Student: The target is 2-C-methyl-D-erythritol 2,4-cyclodiphosphate synthase from Bacteria, and the binder is a small protein of 82 residues. The sequence shown may be one domain of the enzyme.
Target: MSRHPPRIGHGYDLHRLQAGGRLMLAGIEVARDLSPVAHSDGDVVLHAVVDALCGALGLGDIGEHFANTDPRWKDAPSRVFVDEIWGKVTAAGYRLGNADVTILAEKPKLKAFKPAMRQALAEMLGATVEQINVKAGTNEGCDAIGRGEAIAAHAVVLLFERES
Starting binder: MSYERARAKNEREEKRAIRAVIRMLRRRGEEEIAREVEYALKHGVEAIKDDYFLFVFLRAYLRGSITFEELEKALRKLAELR

Backbone model:
């Protein structure tokens, strides 16, 4: 009986920002009167995580699973996407090794929200908080992100075959 | 609590939650979707094969990933699109 090697995945998402609404990151409301321009709730962190999980399992990308053109996903909470793809991860016999997230945003300041984001991601991914890292920074005034016109996230995940 | 008792308790709680969804759907006159959810009550959520959106949202609710209000909104949208 052989074990499969660990699998990695990377995900990336970016949305323009607009006035109004609320900004959700990793399922945590981090701002009001600021929101992404998105088909769903626009949680760039959760989208990047879903994209990374798809990558780790060779399942394509988030858009192949949850198309922006399908009205059934309009306004869907992004936790639904995580729940579905994580279900595929566990069904395939994998568990999270660790995950590392980078958020690029000029505003709001995110330091105070990192513990809650880590906890929320750990719960979604069947992990402990020590397996989740969240980093945040500005884009140093560069490009649309640095002008406060967009927000982006990267996610990297490592999956191990579950011990039976 | 033993593993077997914990599992039985979770199954009872899940069935209770599914019944609440069925009641909400029937109250709204969504009998077709209610029957599909009722099928899941007897056979498990994974038995929903004909409507991926229903399966995804119902399972998310049962796992605590979305609220009842979020599920209700999603199922109302599903009903409108059918």
């Amino acid at each position: 009986m052989s074990r499969h090697p660990p699998r990695i995945g990377h995900g990336y998402d970016l949305h323009r920002l607009q006035a109004g609404g609320r900004l959700m990151l990793a399922g945590i409301e981090v701002a009001r009167d600021l929101s992404p321009v998105a088909h769903s709730d626009g949680d760039v962190v959760l989208h990047a995580v879903v994209d990374a999980l798809c990558g780790a399992l060779g399942l394509g990308d988030i858009g192949e699973h949850f198309a922006n053109t399908d009205p059934r996903w309009k306004d869907a909470p992004s936790r639904v996407f995580v729940d579905e793809i994580w279900g595929k991860v566990t069904a395939a016999g994998y568990r999270l090794g660790n995950a590392d997230v980078t958020i690029l945003a000029e505003k709001p300041k995110l330091k105070a929200f990192k513990p809650a984001m880590r906890q929320a991601l750990a719960e979604m991914l069947g992990a402990t908080v020590e397996q989740i890292n969240v980093k945040a920074g500005t884009n140093e005034g560069c490009d649309a992100i640095g002008r406060g016109e967009a927000i982006a996230a990267h996610a990297v995940v490592l999956l191990f075959e579950r011990e039976s | 609590m033993s593993y077997e008792r914990a599992r039985a308790k979770n199954e009872r709680e899940e069935k209770r939650a599914i019944r609440a969804v069925i009641r909400m759907l029937r109250r709204r006159g969504e009998e077709e979707i209610a029957r599909e959810v009722e099928y899941a009550l007897k056979h498990g959520v994974e038995a929903i094969k004909d409507d991926y959106f229903l399966f995804v949202f119902l399972r998310a609710y049962l796992r605590g990933s979305i609220t009842f209000e979020e599920l209700e909104k999603a199922l109302r949208k599903l009903a409108e699109l059918r």
Where on the target does the binder sit?

Tutor: On a stretch running from the target's Phe66 to Gly87, part helix and part loop. It mixes greasy surface (Trp73, Ala76, Pro77, Val80) with charge: Arg72 and Arg79 are positive, while Asp70, Asp75, Asp83 and Glu84 are negative. The binder's helix 3 supplies Tyr52, Phe53, Val56, Phe57, Arg59 and Arg63. The loop after it adds Ser65 and Ile66, and helix 4 adds Glu70, Lys77 and Leu81. Keep in mind that nobody has measured binding here: the structures and the effects of mutations all come from a structure prediction model.

Student: The first step is S65T, in the loop after helix 3. What does it do?

Tutor: It is computed to be neutral, so the template stays as it is. Ser65 hydrogen-bonds to the target's Asp83, and Thr65 keeps that bond. Its backbone also gains one to the target's Arg79, but the neighboring Ile66 loses its contacts with Pro77 and Val80. Gains and losses may simply cancel.

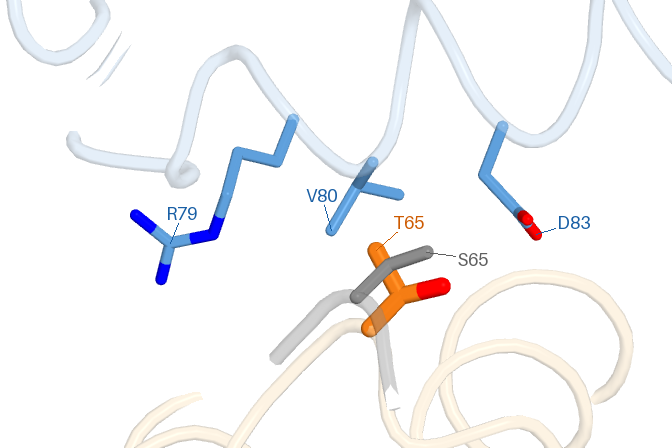
S65T, with the old side chain in gray, the new one in orange and the target's Arg79, Val80 and Asp83 in blue. In every panel, a dashed line is a polar contact in that particular model; the description keeps to bonds found in a majority of the models.

Student: The next step changes two helix 3 residues together, F53H+R59K. How does the pair fare?

Tutor: The pair is expected to help, by a large margin, and it becomes the new template. Phe53 rests against the target's Arg72 and Trp73. His53 keeps both contacts and adds a hydrogen bond to Asp70. Lys59 preserves the salt bridge that Arg59 makes with Glu84, while Lys77 loses its contact with Arg72. The new polar bond is a plausible source of the gain, but the mutations are not tested separately, so neither can claim the credit.

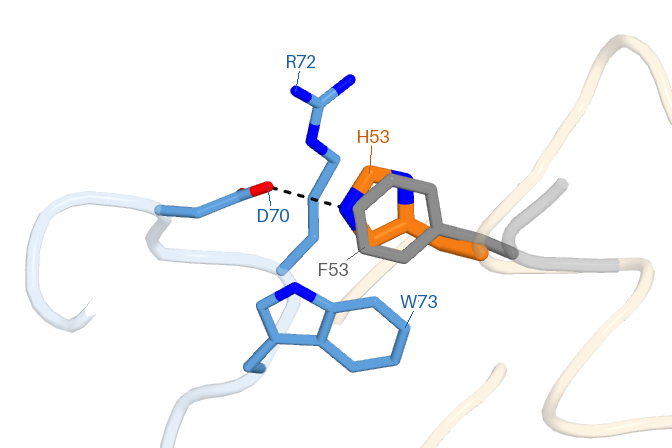
F53H beside the target's Asp70, Arg72 and Trp73.

Student: Now R63N, near the end of helix 3?

Tutor: It is expected to hurt badly, and the template is kept. Arg63 forms a salt bridge with the target's Asp83. With Asn63 the model no longer places the binder on the site with any confidence, so there are no new contacts to read. Asparagine is shorter and uncharged, so the likely problem is the lost charge pairing.

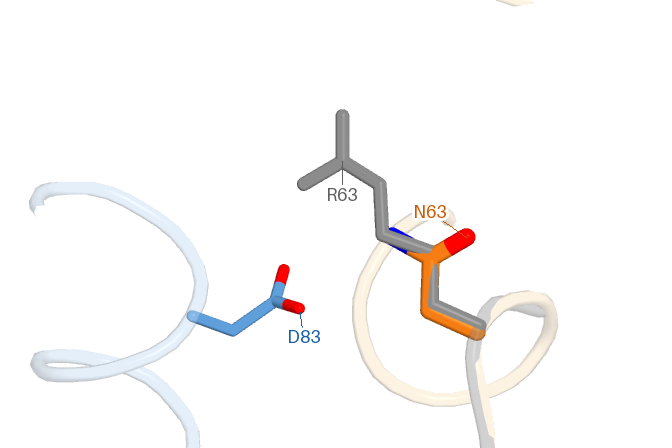
R63N laid onto the template's pose, near the target's Asp83.

Student: What about F57K+R63T, both in helix 3?

Tutor: Predicted affinity decreases sharply, and the template is unchanged. Phe57 sits against the target's Trp73, Ala76 and Val80, and Arg63 pairs with Asp83. The double mutant gives no dependable placement. It puts a charge into a greasy patch and removes one facing an aspartate. Either could plausibly do harm, and this step cannot separate them.

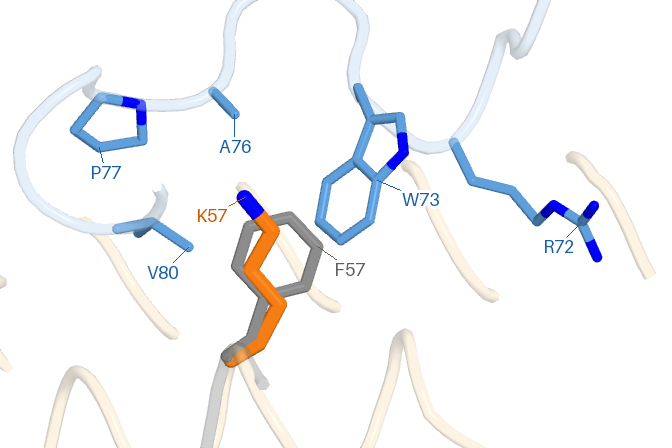
F57K laid onto the template's pose, near the target's Arg72, Trp73, Ala76, Pro77 and Val80.

Student: The same position again, this time alone: F57Y?

Tutor: This one is computed to be favorable, and it is carried forward as the template. Tyr57 keeps every contact Phe57 has with the target's Trp73, Ala76 and Val80. Its side chain also hydrogen-bonds to the backbone of Arg72. Tyrosine probably works because it stays aromatic while adding a hydroxyl.

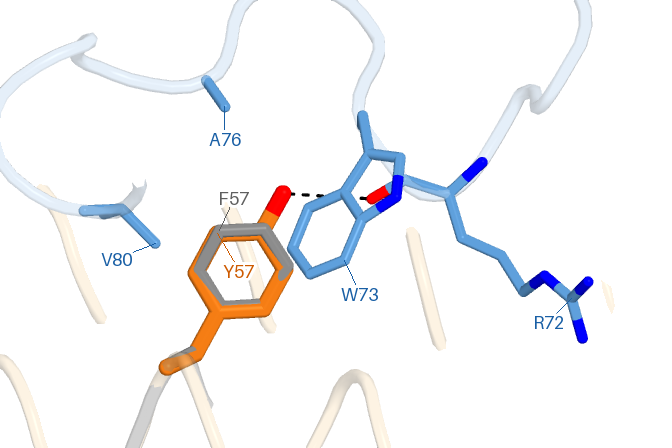
F57Y beside the target's Arg72, Trp73, Ala76 and Val80.

Student: One turn earlier in helix 3, what does V56I do?

Tutor: It is expected to hurt, so the template stands. Ile56 still touches the target's Trp73 and Glu84, just as Val56 does. The losses are next door: Tyr52 gives up its hydrogen bond and its contact with Glu84, and Ala60 loses Val80. The bulkier side chain may be crowding its neighbors.

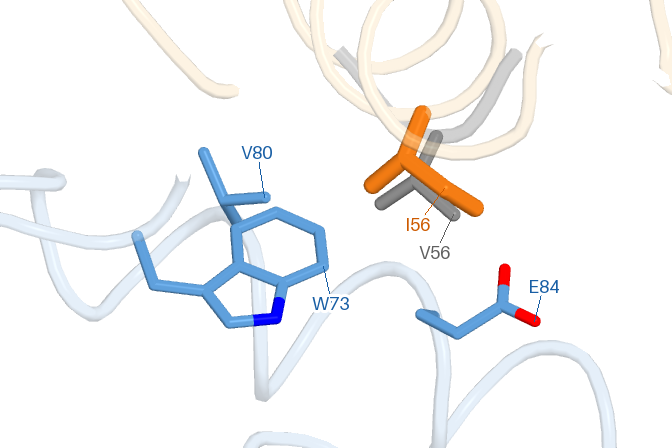
V56I beside the target's Trp73, Val80 and Glu84.

Student: Over to helix 4, then, with L81Q?

Tutor: Predicted affinity decreases, and the mutation is dropped. Leu81 lies against the target's Pro71 and Arg72, and Gln81 touches the same two residues. The contact list therefore doesn't show the cost. One guess is that a polar side chain gains less than a greasy one from resting on Pro71.

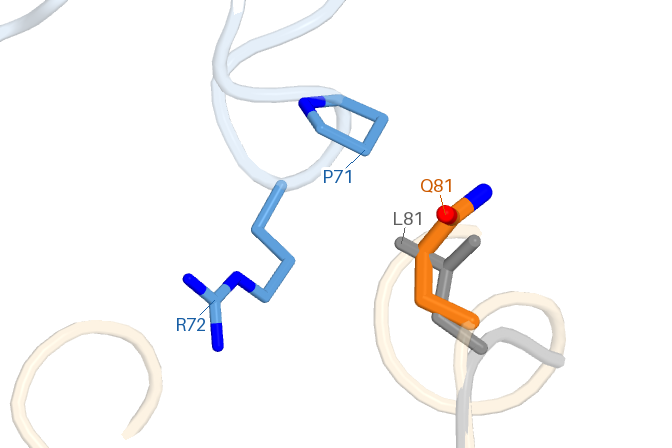
L81Q beside the target's Pro71 and Arg72.

Student: Back in helix 3, what is predicted for A60P?

Tutor: It is computed to be strongly unfavorable, and the template remains. Ala60 is a small residue tucked against the target's Val80 and Asp83. With Pro60 the predicted placement becomes unreliable. Proline fits poorly inside a helix, so it may well disturb the segment that carries most of the interface.

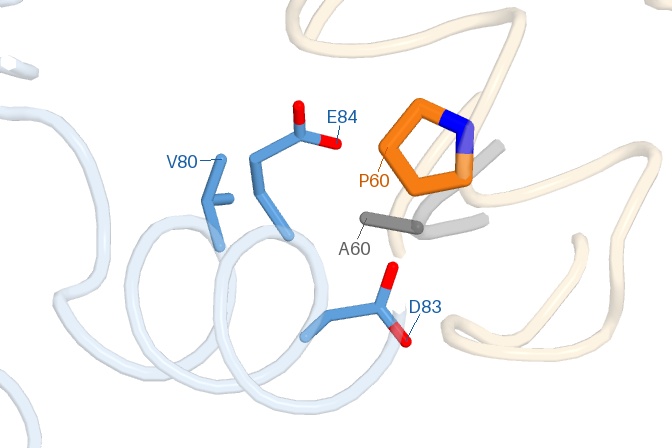
A60P laid onto the template's pose, near the target's Val80, Asp83 and Glu84.

Student: And I66L, in the loop?

Tutor: Essentially no change is predicted, and the template stays. Leu66 meets the target's Pro77 and Val80, as Ile66 does, though Ala60 loses its contact with Asp83. The two side chains are equally greasy and alike in size, which probably explains the tie.

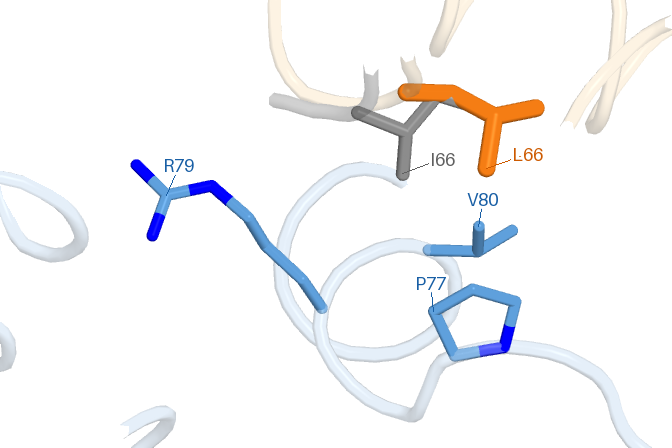
I66L beside the target's Pro77, Arg79 and Val80.

Student: In helix 4, how does E70M turn out?

Tutor: It is expected to hurt a great deal, and it is not kept. Met70 still touches the target's Pro77, as Glu70 does. Elsewhere, Ala60 loses Val80 and Asp83, and Lys77 loses its contact with Asp75. The mutation removes a negative charge, but these contacts don't make clear why the drop is so large.

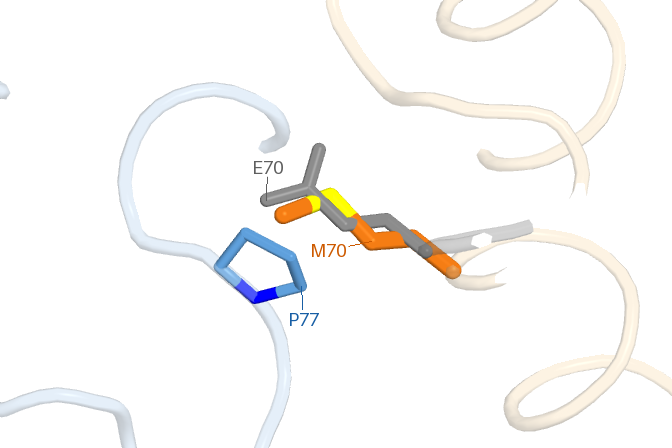
E70M beside the target's Pro77.

Student: E30L is in a loop away from the site. Does it matter?

Tutor: It is computed to be favorable, and it joins the template. Neither Glu30 nor Leu30 has a steady contact with the target, so the interface offers no explanation. An effect within the binder itself is possible, but nothing here shows it.

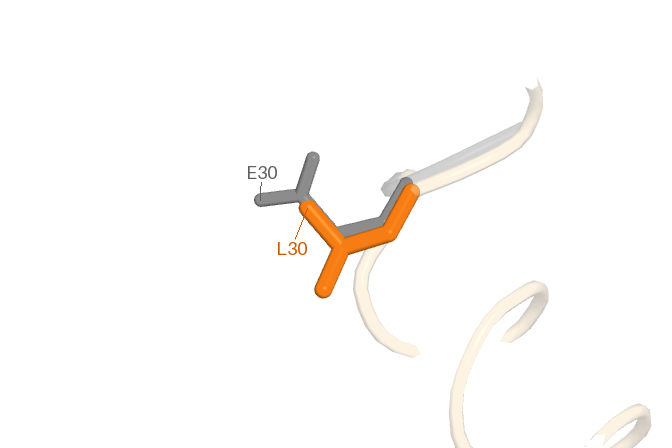
E30L, with no target residue close enough to be drawn.

Student: Now two positions we have already met, changed together: H53Y+Y57N?

Tutor: Predicted affinity decreases greatly, and the template holds. Tyr53 loses His53's hydrogen bond to the target's Asp70 but makes one to the backbone of Arg72. Asn57 loses the bond Tyr57 makes there and keeps only slight contact with Trp73 and Val80. Around them, Glu70 gains a salt bridge with Arg79, while Lys77 loses its own with Asp75 and Ile66 lets go of Pro77. Small, polar Asn57 probably fills the greasy patch poorly, but the two mutations can't be separated.

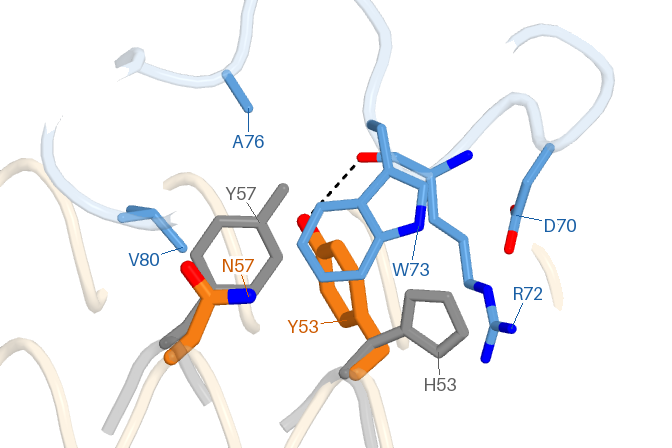
H53Y+Y57N near the target's Asp70, Arg72, Trp73, Ala76 and Val80.

Student: What if position 57 alone becomes arginine, Y57R?

Tutor: It is expected to hurt severely, and the template is retained. Tyr57's contacts with the target's Trp73, Ala76 and Val80 can't be traced in the mutant, because the model finds no trustworthy placement for it. As the only change in this step, it suggests that a positive charge is a poor match for this greasy patch.

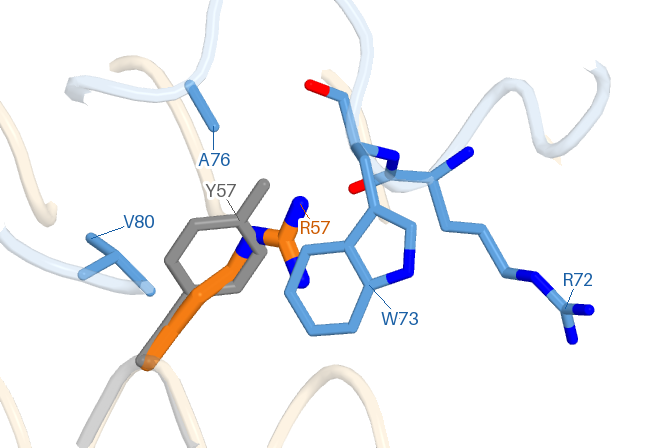
Y57R laid onto the template's pose, near the target's Arg72, Trp73, Ala76 and Val80.

Student: And a greasy replacement there, paired with a loop mutation: Y57L+S65G?

Tutor: The pair is computed to be highly unfavorable, leaving the template as before. Once more, the binder's position is too uncertain to interpret. Leu57 is greasy but has neither an aromatic ring nor a hydroxyl, and Gly65 has no side chain to bond with the target's Asp83. Both losses may count, and the step doesn't divide the blame.

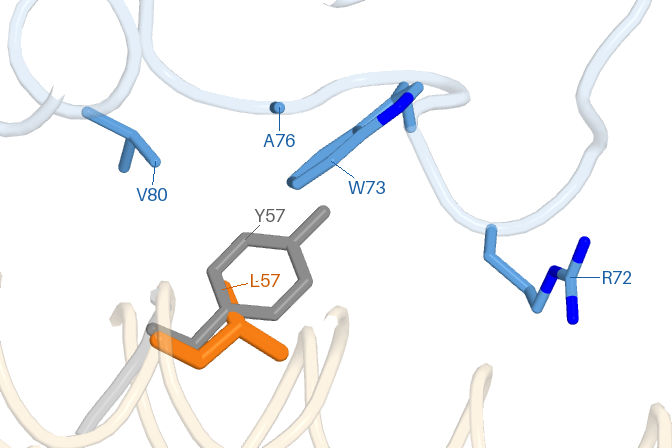
Y57L laid onto the template's pose, near the target's Arg72, Trp73, Ala76 and Val80.

Student: What about S65D on its own?

Tutor: A large drop in predicted affinity follows, and the template is untouched. Ser65 hydrogen-bonds to the target's Asp83, whereas Asp65 would bring a second negative charge toward it. Repulsion is the likely reason that no convincing placement is predicted.

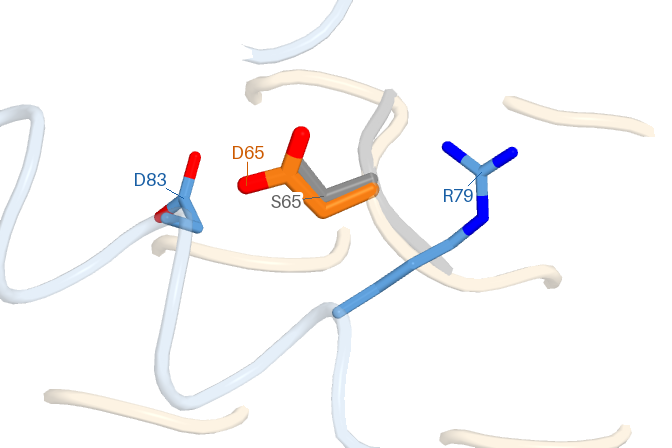
S65D laid onto the template's pose, near the target's Arg79 and Asp83.

Student: And Y52F, at the start of the helix 3 contacts?

Tutor: It is expected to hurt, so the template is not replaced. Phe52 keeps the contacts with the target's Trp73 and Glu84 but loses Tyr52's hydrogen bond to Glu84. Only the hydroxyl is removed, so that bond probably matters.

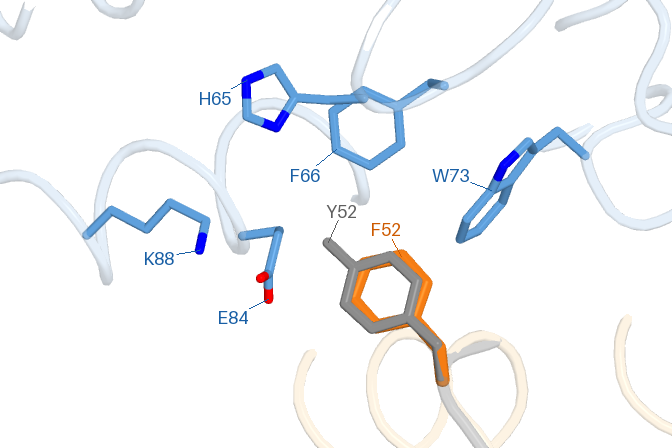
Y52F near the target's His65, Phe66, Trp73, Glu84 and Lys88.

Student: That was the last step. Which design comes out on top?

Tutor: The one carrying F53H, R59K, F57Y and E30L, which is predicted to be far better than the start, with a confidently modelled interface.
Final binder: MSYERARAKNEREEKRAIRAVIRMLRRRGLEEIAREVEYALKHGVEAIKDDYHLFVYLKAYLRGSITFEELEKALRKLAELR

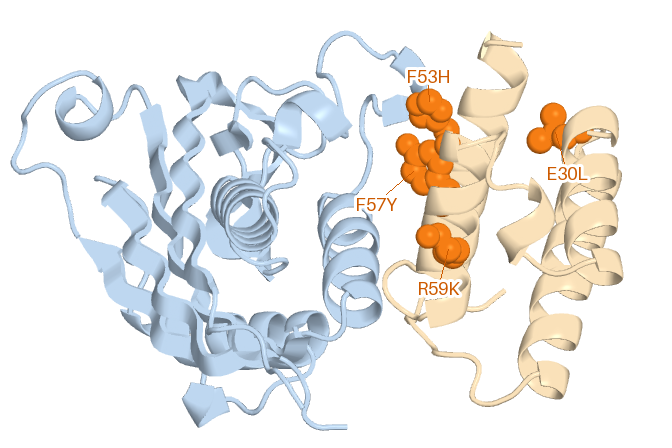
The whole final complex, target in pale blue and binder in pale orange, with the side chains that differ from the start as orange spheres.

Student: So what does this target want from a binder?

Tutor: The predictions favor a helix that sets aromatic side chains against the target's Trp73 and still satisfies the polar groups around it. Position 57 does best as tyrosine: phenylalanine is weaker, arginine alone is very poor, and lysine, asparagine and leucine all fail in pairs. Tyrosine also suits position 52, where its hydroxyl reaches Glu84. Histidine looks good at 53 because it can reach Asp70, although it was only ever changed along with another residue.

The acidic side of the site calls for positive charge. Arginine at 63 faces Asp83, and lysine at 59 keeps the pairing with Glu84. Position 65 wants a small, neutral hydroxyl residue, serine or threonine, and not aspartate. Greasy side chains suit 66, where isoleucine and leucine tie, and 81, where leucine beats glutamine. Valine is preferred to isoleucine at 56, and position 60 should not be proline. Glutamate at 70 is worth keeping, as is leucine at 30, though the contacts explain neither well. Above all, avoid charge in the greasy patch around Trp73, and avoid negative charge facing Asp83.